Fitting an antibody to a helical face of a bacterial DUF721 domain

How does an antibody grip a surface that is oily in one spot and charged in the next? Our target, a bacterial DUF721 domain-containing protein, presents helices on which tryptophan, phenylalanine and leucine lie among glutamates, lysines and a histidine. Covering the nonpolar groups is generally favorable, but it also takes water away from their polar neighbors, which then need new partners.

Here is the target sequence: MAAMPASPEKHIGDAIFKLFKALGMKERFEENMALFYWDSTVGKEIARHTEPMKVNQGILFVKVDNDAWRNELTFLKHEIIQKLNEKLGKKTIEEIKFY

And here is the starting antibody Fv: VH: QVQLVQSGAEVKKPGASVKVSCKAFGYTFTKHLMHWVRQAPGQGLEWVGWIGPQIGITNYAQKFQGRVTMTRDTSISTAYMELSRLRSDDTAVYYCARYSDSKIALDIWGQGTMVTVSS VL: DIQMTQSPSSVSASVGDRVTIACRASESVSSYLNWYQQRPGKAPQLLIYAASNLQSGVPSRFSGSGSGTDFTLTINSLQPEDFATYYCQQSYIFPYTFGGGTKLEIK

Co-folded model of the target and the binder:
Amino acid sequence: MAAMPASPEKHIGDAIFKLFKALGMKERFEENMALFYWDSTVGKEIARHTEPMKVNQGILFVKVDNDAWRNELTFLKHEIIQKLNEKLGKKTIEEIKFY
Amino acid sequence: QVQLVQSGAEVKKPGASVKVSCKAFGYTFTKHLMHWVRQAPGQGLEWVGWIGPQIGITNYAQKFQGRVTMTRDTSISTAYMELSRLRSDDTAVYYCARYSDSKIALDIWGQGTMVTVSS
Amino acid sequence: DIQMTQSPSSVSASVGDRVTIACRASESVSSYLNWYQQRPGKAPQLLIYAASNLQSGVPSRFSGSGSGTDFTLTINSLQPEDFATYYCQQSYIFPYTFGGGTKLEIK
Repeated sequence: MAAMPASPEKHIGDAIFKLFKALGMKERFEENMALFYWDSTVGKEIARHTEPMKVNQGILFVKVDNDAWRNELTFLKHEIIQKLNEKLGKKTIEEIKFY
Repeated sequence: QVQLVQSGAEVKKPGASVKVSCKAFGYTFTKHLMHWVRQAPGQGLEWVGWIGPQIGITNYAQKFQGRVTMTRDTSISTAYMELSRLRSDDTAVYYCARYSDSKIALDIWGQGTMVTVSS
Repeated sequence: DIQMTQSPSSVSASVGDRVTIACRASESVSSYLNWYQQRPGKAPQLLIYAASNLQSGVPSRFSGSGSGTDFTLTINSLQPEDFATYYCQQSYIFPYTFGGGTKLEIK
């Protein structure tokens, strides 16, 4: 089966959601979608300096390529969390750790 | 001892620009976002935007996009807000305010800078 | 944008009175609701953060409550220095938005 992107993010997200739902893993799907939404949530400039790595127990781990960006991004955790959860449709992410 | 001290009042004509400064004292400037909020005479508070002190990332309210520029100079612990193409309805007191990420609130405010736009 | 509605827009009260001020958000802001006090001719000052936490130096006669969309500021036993304008403000998401203010006047 080919995933046919007419709207790449939406189409891919729908297919992944259906797979996870079929496997009874809805909460794991939502966590993985947080990684998928990172770039569109933070914008291209922040995305160039960050890499979302994983979600574990509501904590999103994000690698940052230098200390100045890591320090400044720490002030934005609250807004990024709210934007990510809005895209996910529920409170999935509770914390971000930048490393 | 923690305080924010702003530049003095400005009178401008429509179409001009204004640049307000905000100097921080008594805390580490690079550990807090700086917000800007304005208040037209007899009116409530309106959020303008914020600047991050180290990188200089900014976030502006939509109505100010394209007319506001926020900058900072970390060597003198000073934030700036410049508003261009001024109109009479830009007449307001402009405040800088320090963001506290532990409170998620604006916990220290400058004294305000009156900007008057009139012909 | 999240719209913040305050009521009443003004209230007259006497020293010693108890006053409550309401703030309603157009959508849930969880507990990310702050209160500011602005005395005439002065800058706003943080009074309460996260709906119910008093900022350092704020007298215990001030209290805040609520979550979601409905919030209240209560001032017990008004003092002369409490006659000011009070603003609620959501800090759930940018743009930050303020209520229209409640002017508390001496009767």

Every structure and every effect on binding that follows is a computer prediction, not a measurement. Antibody residues are marked HC or LC for the heavy or light chain and numbered sequentially along each, while unmarked residues belong to the target.

In the starting model, the CDR-H2 backbone from HC Gln54 to HC Ile57 hydrogen-bonds to Glu72, while HC Leu33 and HC Trp50 cover the patch formed by Phe75 and Leu76. Farther along, His78 meets HC Ile104, LC Tyr32 and the backbone of CDR-L3, a loop that also reaches Glu79 and Gln82. Each variant is made from the best design so far and compared with it.

We begin with HC Ile55→Leu in CDR-H2 and nearby HC Asn59→Val, a pair predicted to impair binding. The leucine keeps Ala68 and Glu72 but trades Trp69 for Asn71, and the valine meets Glu45 and Trp69 where the asparagine had no regular partner. The antibody shifts, however, and HC Ile57 loses Ile46 while HC Ile104 and LC Ser91 let go of His78. The local gain may not repay those losses, though we cannot separate the two mutations.

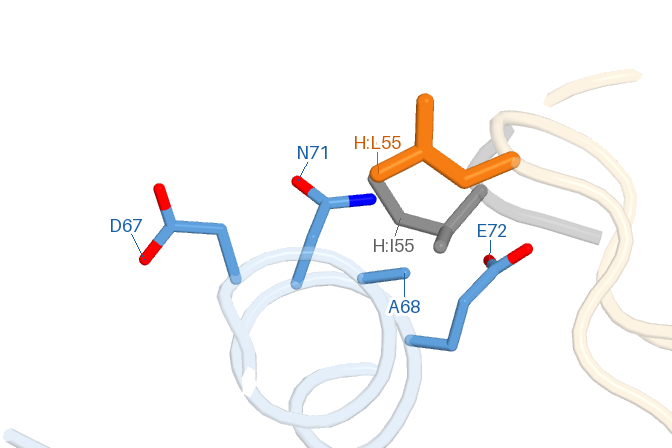
HC Ile55→Leu near Ala68, Asn71 and Glu72, with the old binder laid onto the new pose, the old side chain gray, the new one orange and target residues blue. The close-ups each come from a single predicted structure, whose polar contacts are dashed; the discussion ignores those that don't recur across predictions.

Next, HC Asn59→Phe comes with HC Ile104→Tyr in CDR-H3, and predicted affinity decreases sharply. Large rings replace both an unengaged asparagine and the isoleucine resting on His78. Crowding is conceivable, but the antibody cannot be placed reliably enough to tell.

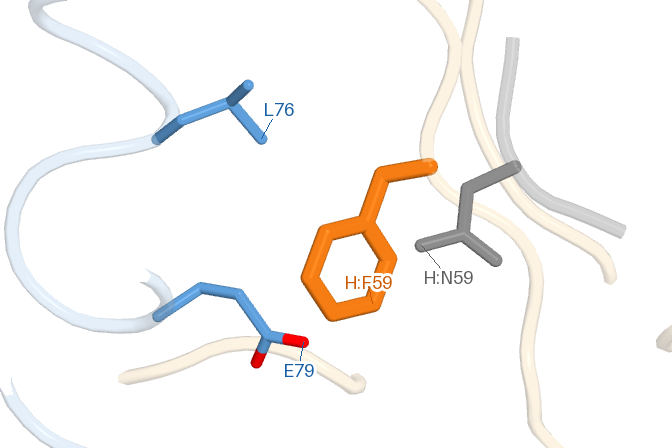
HC Asn59→Phe, shown with Leu76 and Glu79.

In CDR-L1, LC Tyr32→Ser is predicted to impair binding. The tyrosine lies against His78, whereas the serine hydrogen-bonds to it, and the bond from the LC Ser91 backbone to that histidine disappears. A small polar group seems a poor substitute for a broad ring here.

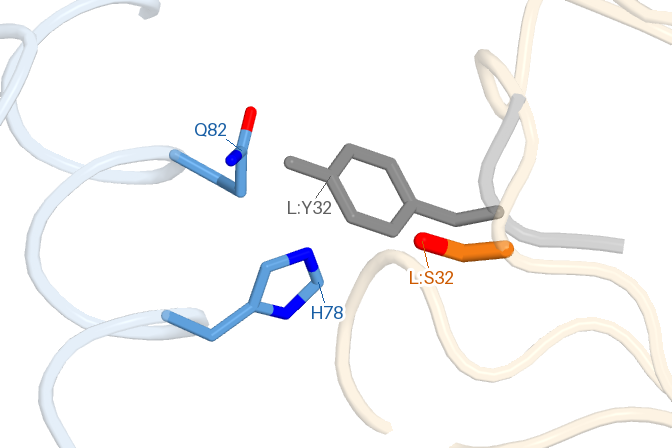
LC Tyr32→Ser beside His78 and Gln82.

Moving to CDR-L3, we combine LC Tyr92→Phe with LC Ile93→Asn, and predicted affinity decreases greatly. The tyrosine both touches and hydrogen-bonds to Gln82, and the isoleucine rests on Glu79. Losing the hydroxyl or the nonpolar bulk could matter, but there is no dependable model of the new complex to consult.

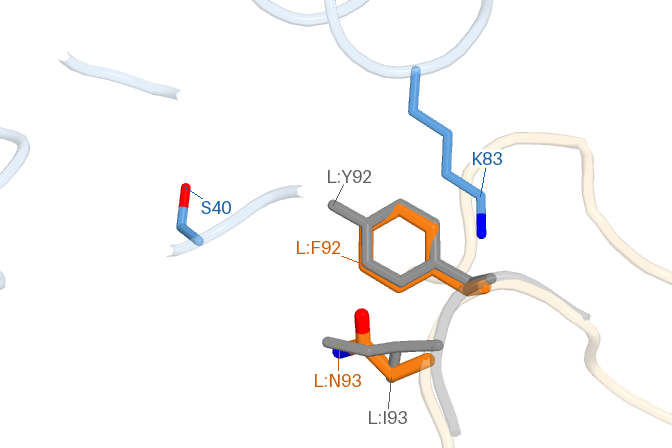
LC Tyr92→Phe and LC Ile93→Asn with Ser40 and Lys83, the old binder overlaid on the new pose.

On its own, LC Tyr92→Gly is predicted to impair binding severely. Glycine removes the side chain that meets Gln82 and may loosen a backbone that bonds to His78. That is an inference from the old contacts, since the new binding arrangement is uncertain.

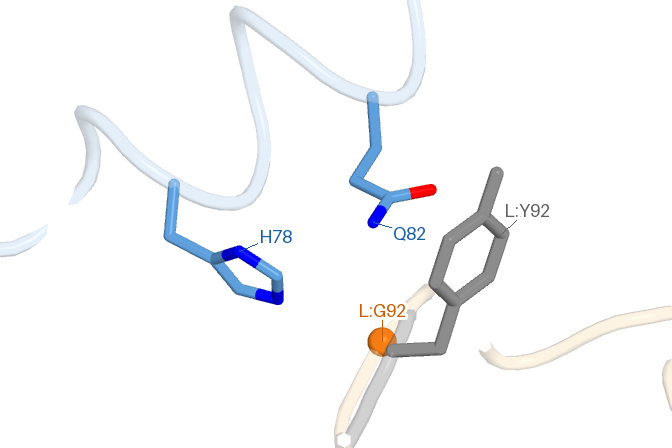
LC Tyr92→Gly, with His78 and Gln82 drawn.

With HC Lys31→Val in CDR-H1, predicted affinity decreases. The lysine only grazes Phe75 and the valine settles against it, which sounds like a good hydrophobic match. Elsewhere HC Ile57 loses Ile46, but the contacts do not clearly explain the result.

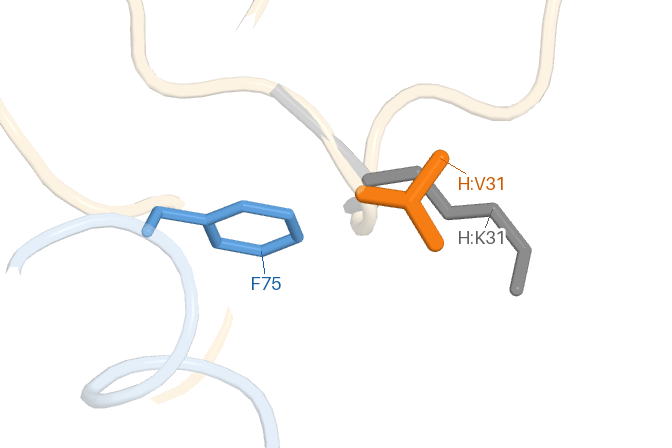
HC Lys31→Val next to Phe75.

Back in CDR-L3, LC Phe94→Ala is predicted to improve binding. The phenylalanine presses on Glu79, which the alanine hardly reaches. HC Trp50 now touches that glutamate and hydrogen-bonds to it, and HC Lys31 closes on Phe75. In this setting, removing the ring may let the carboxylate find a more suitable polar partner. We carry this variant forward as the best design so far.

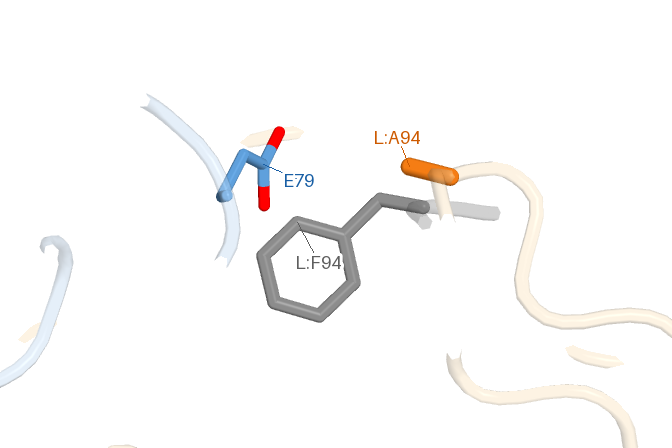
LC Phe94→Ala alongside Glu79.

From there, HC Gln54→Phe with HC Ile104→Thr brings a large decrease in predicted affinity. In the best design so far, the glutamine lies against Ala68 and Asn71 and hydrogen-bonds to the latter, while the isoleucine covers part of His78. A rigid ring may fit poorly, or threonine may give too little cover; without a trustworthy pose, we cannot choose.

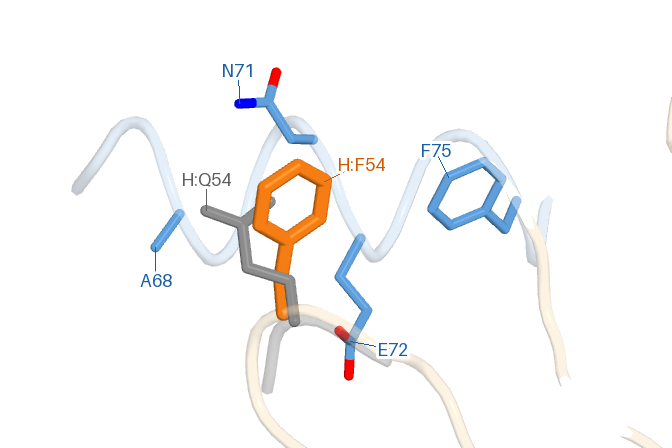
HC Gln54→Phe among Ala68, Asn71, Glu72 and Phe75.

Now take HC Gln54→Ile with HC Asp101→Gln in CDR-H3. Predicted affinity increases. The isoleucine gives up the hydrogen bond to Asn71 but lies across Ala68, Asn71 and Glu72, keeping its backbone bond to Glu72. The new glutamine stays on Phe75 and adds a hydrogen bond to the backbone of Thr74, plausibly because it is longer than aspartate and has an amide that can donate one. Phe75 also gains HC Pro53 as a neighbor while losing HC Lys31. Either mutation or both could be responsible, and both join LC Ala94 in the best design so far.

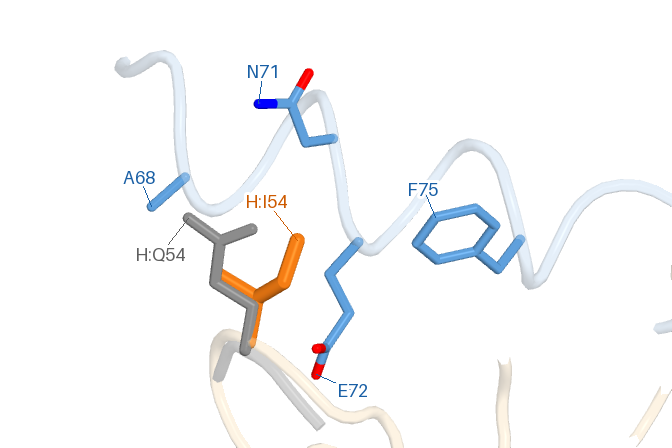
HC Gln54→Ile among Ala68, Asn71, Glu72 and Phe75.

Pairing HC Trp50→Thr in CDR-H2 with HC Gln101→Glu is predicted to impair binding. The short threonine loses the tryptophan's contact with Leu76. The glutamate remains on Phe75 but drops the bond to Thr74, as we might expect when an amide donor becomes a carboxylate. Either loss could contribute.

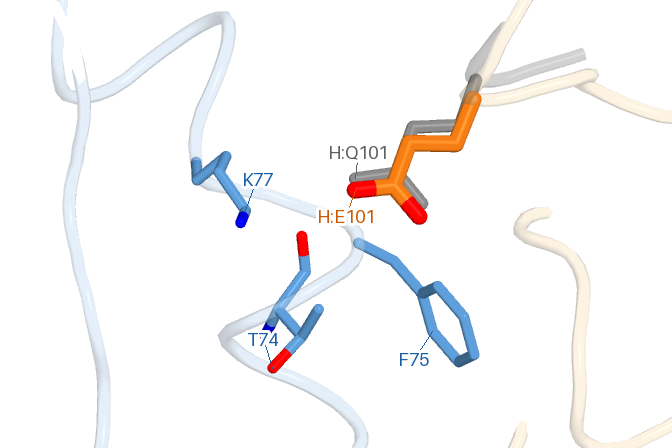
HC Gln101→Glu with Thr74, Phe75 and Lys77.

When HC Ile104→Gln accompanies LC Ala94→Lys, predicted affinity decreases steeply. The lysine reaches Glu79, an appealing partner, but also brings its positive charge close to Lys83. The glutamine fails to hold His78 as the isoleucine does. Hydrogen bonds from LC Ser91 to His78 and from LC Tyr96 to Glu79 vanish too, as does the contact of HC Pro53 with Phe75. Charge repulsion and a less enclosed histidine are both plausible causes.

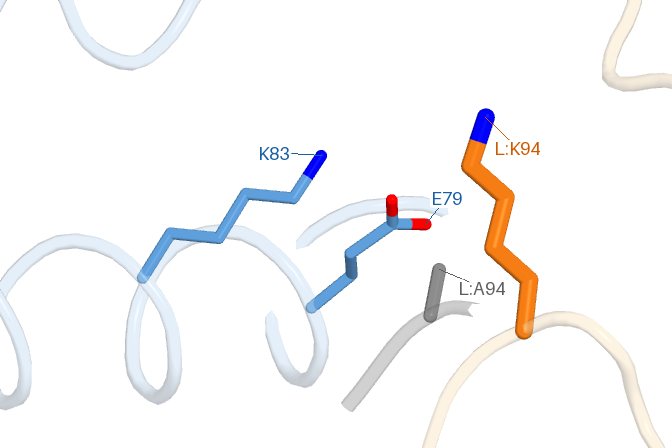
LC Ala94→Lys, shown with Glu79 and Lys83.

In CDR-H2, HC Ile57→Gln leaves predicted affinity essentially unchanged. The glutamine still meets Ile46 and Trp69 and keeps the backbone bond to Glu72, although it no longer lies against Glu72 or Leu76. The retained interactions may be the ones that matter most. With no clear gain, the isoleucine stays.

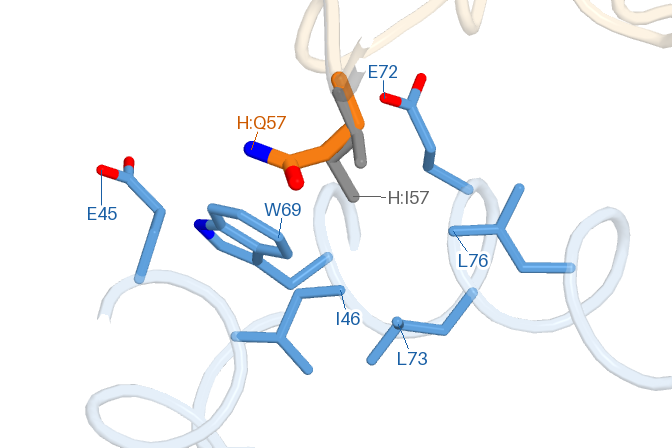
HC Ile57→Gln near Ile46, Trp69, Glu72 and Leu76.

Together, HC Ile104→Arg and LC Tyr32→Leu are predicted to impair binding greatly. The arginine keeps contact with His78 and adds a hydrogen bond, but the leucine loses the tyrosine's hold on that residue. Although LC Ile93 picks up Glu79, the heavy chain gives up contacts with Asn71 and Phe75 and its bond to Thr74. Once more, a new hydrogen bond to His78 apparently cannot make up for disturbed packing.

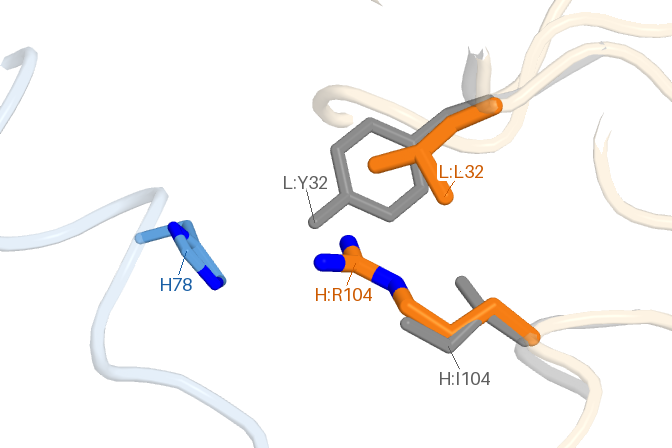
HC Ile104→Arg and LC Tyr32→Leu at His78, the old binder overlaid on the new pose.

Combining HC Ile57→Leu with LC Ala94→Phe makes little difference to predicted affinity. The leucine exchanges Leu76 for Glu45 and keeps the other partners. The restored phenylalanine lies on Glu79, now with a backbone hydrogen bond as well. So that ring may be acceptable in this setting, or the mutations may offset each other. Neither is kept.

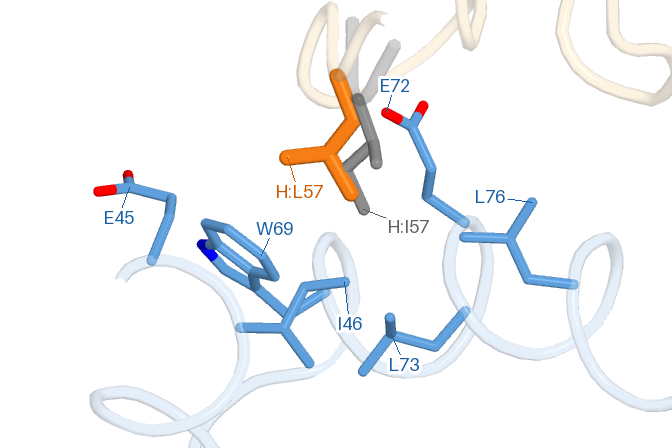
HC Ile57→Leu near Glu45, Ile46, Trp69, Glu72 and Leu76.

With LC Ala94→Val, predicted affinity holds about level. Valine makes fuller contact with Glu79 than alanine does, but extra nonpolar surface against a charged residue seems to earn little. We retain the alanine.

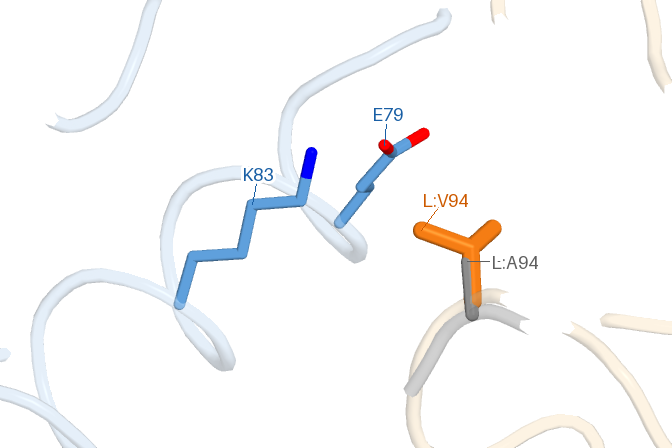
LC Ala94→Val beside Glu79 and Lys83.

The mutation HC Ile54→Leu is predicted to impair binding. Leucine keeps Asn71, Glu72 and the backbone hydrogen bond, but loses Ala68. These side chains are isomers, so the likely issue is shape, with isoleucine's branch near the backbone filling this spot better.

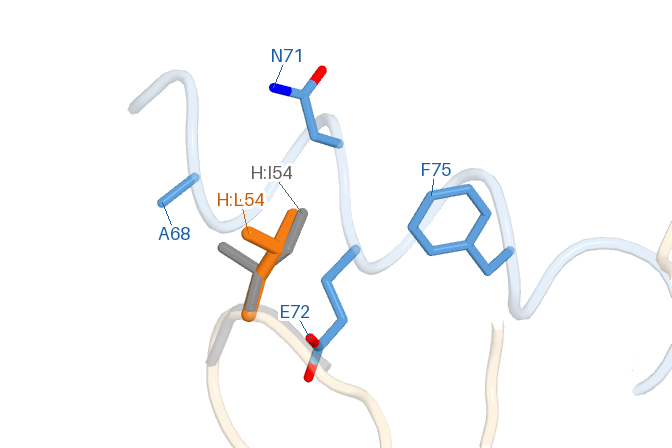
HC Ile54→Leu with Ala68, Asn71, Glu72 and Phe75.

One residue along, HC Ile55→Leu decreases predicted affinity. The leucine has the same partners, Ala68, Trp69 and Glu72, yet neighboring HC Ile54 loses Ala68. Moving the branch point may subtly change how the whole loop sits.

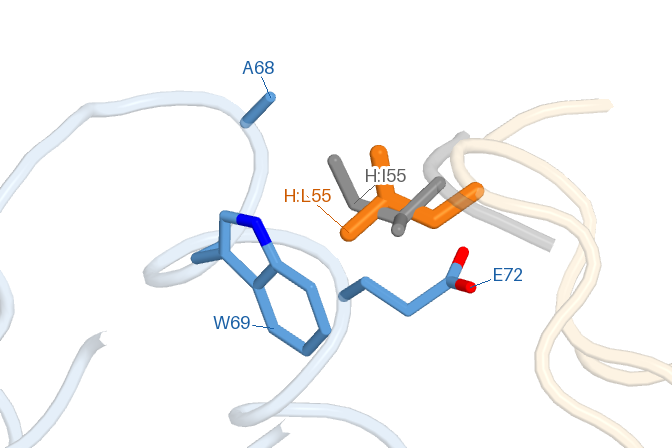
HC Ile55→Leu with Ala68, Trp69 and Glu72.

The best design overall therefore carries HC Gln54→Ile, HC Asp101→Gln and LC Phe94→Ala. It is predicted to bind far better than the start, and its interface is modelled with confidence.

Its sequence is: VH: QVQLVQSGAEVKKPGASVKVSCKAFGYTFTKHLMHWVRQAPGQGLEWVGWIGPIIGITNYAQKFQGRVTMTRDTSISTAYMELSRLRSDDTAVYYCARYSQSKIALDIWGQGTMVTVSS VL: DIQMTQSPSSVSASVGDRVTIACRASESVSSYLNWYQQRPGKAPQLLIYAASNLQSGVPSRFSGSGSGTDFTLTINSLQPEDFATYYCQQSYIAPYTFGGGTKLEIK

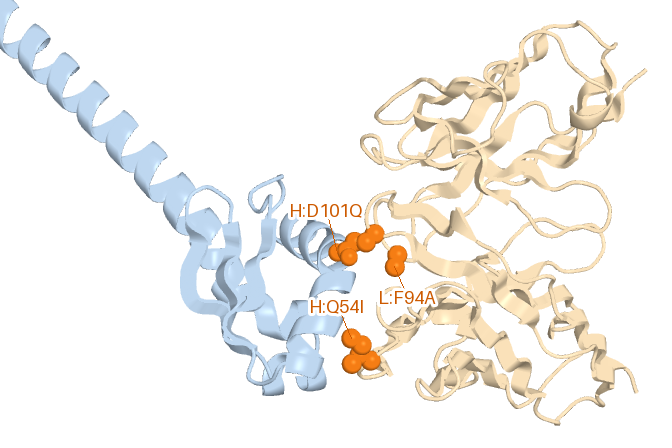
The whole final complex, with the target pale blue, the binder pale orange and the side chains that differ from the start as orange spheres.

So what does this target want? Around Glu72, the predictions favor backbone hydrogen bonds from HC positions 54 to 57, with isoleucine rather than leucine at HC 54 and HC 55 to fit around Ala68. HC 57 is more forgiving, accepting a glutamine that still reaches Ile46 and Trp69. Over Phe75 and Leu76, the favored design has nonpolar cover from HC Leu33, HC Trp50 and HC Pro53, plus a neutral donor at HC 101 for the Thr74 backbone, although HC 50 and HC 101 change only in paired mutations.

Around His78 and Gln82, the predictions favor keeping LC Tyr32 and LC Tyr92 and, again on paired evidence, HC Ile104. Near Glu79, a small uncharged side chain suffices at LC 94, with HC Asn59 and LC Tyr96 supplying hydrogen bonds in the final model. The predictions argue against glycine at LC 92, tentatively against a positive charge near Lys83, and against giving up close packing around His78 for the sake of a new hydrogen bond.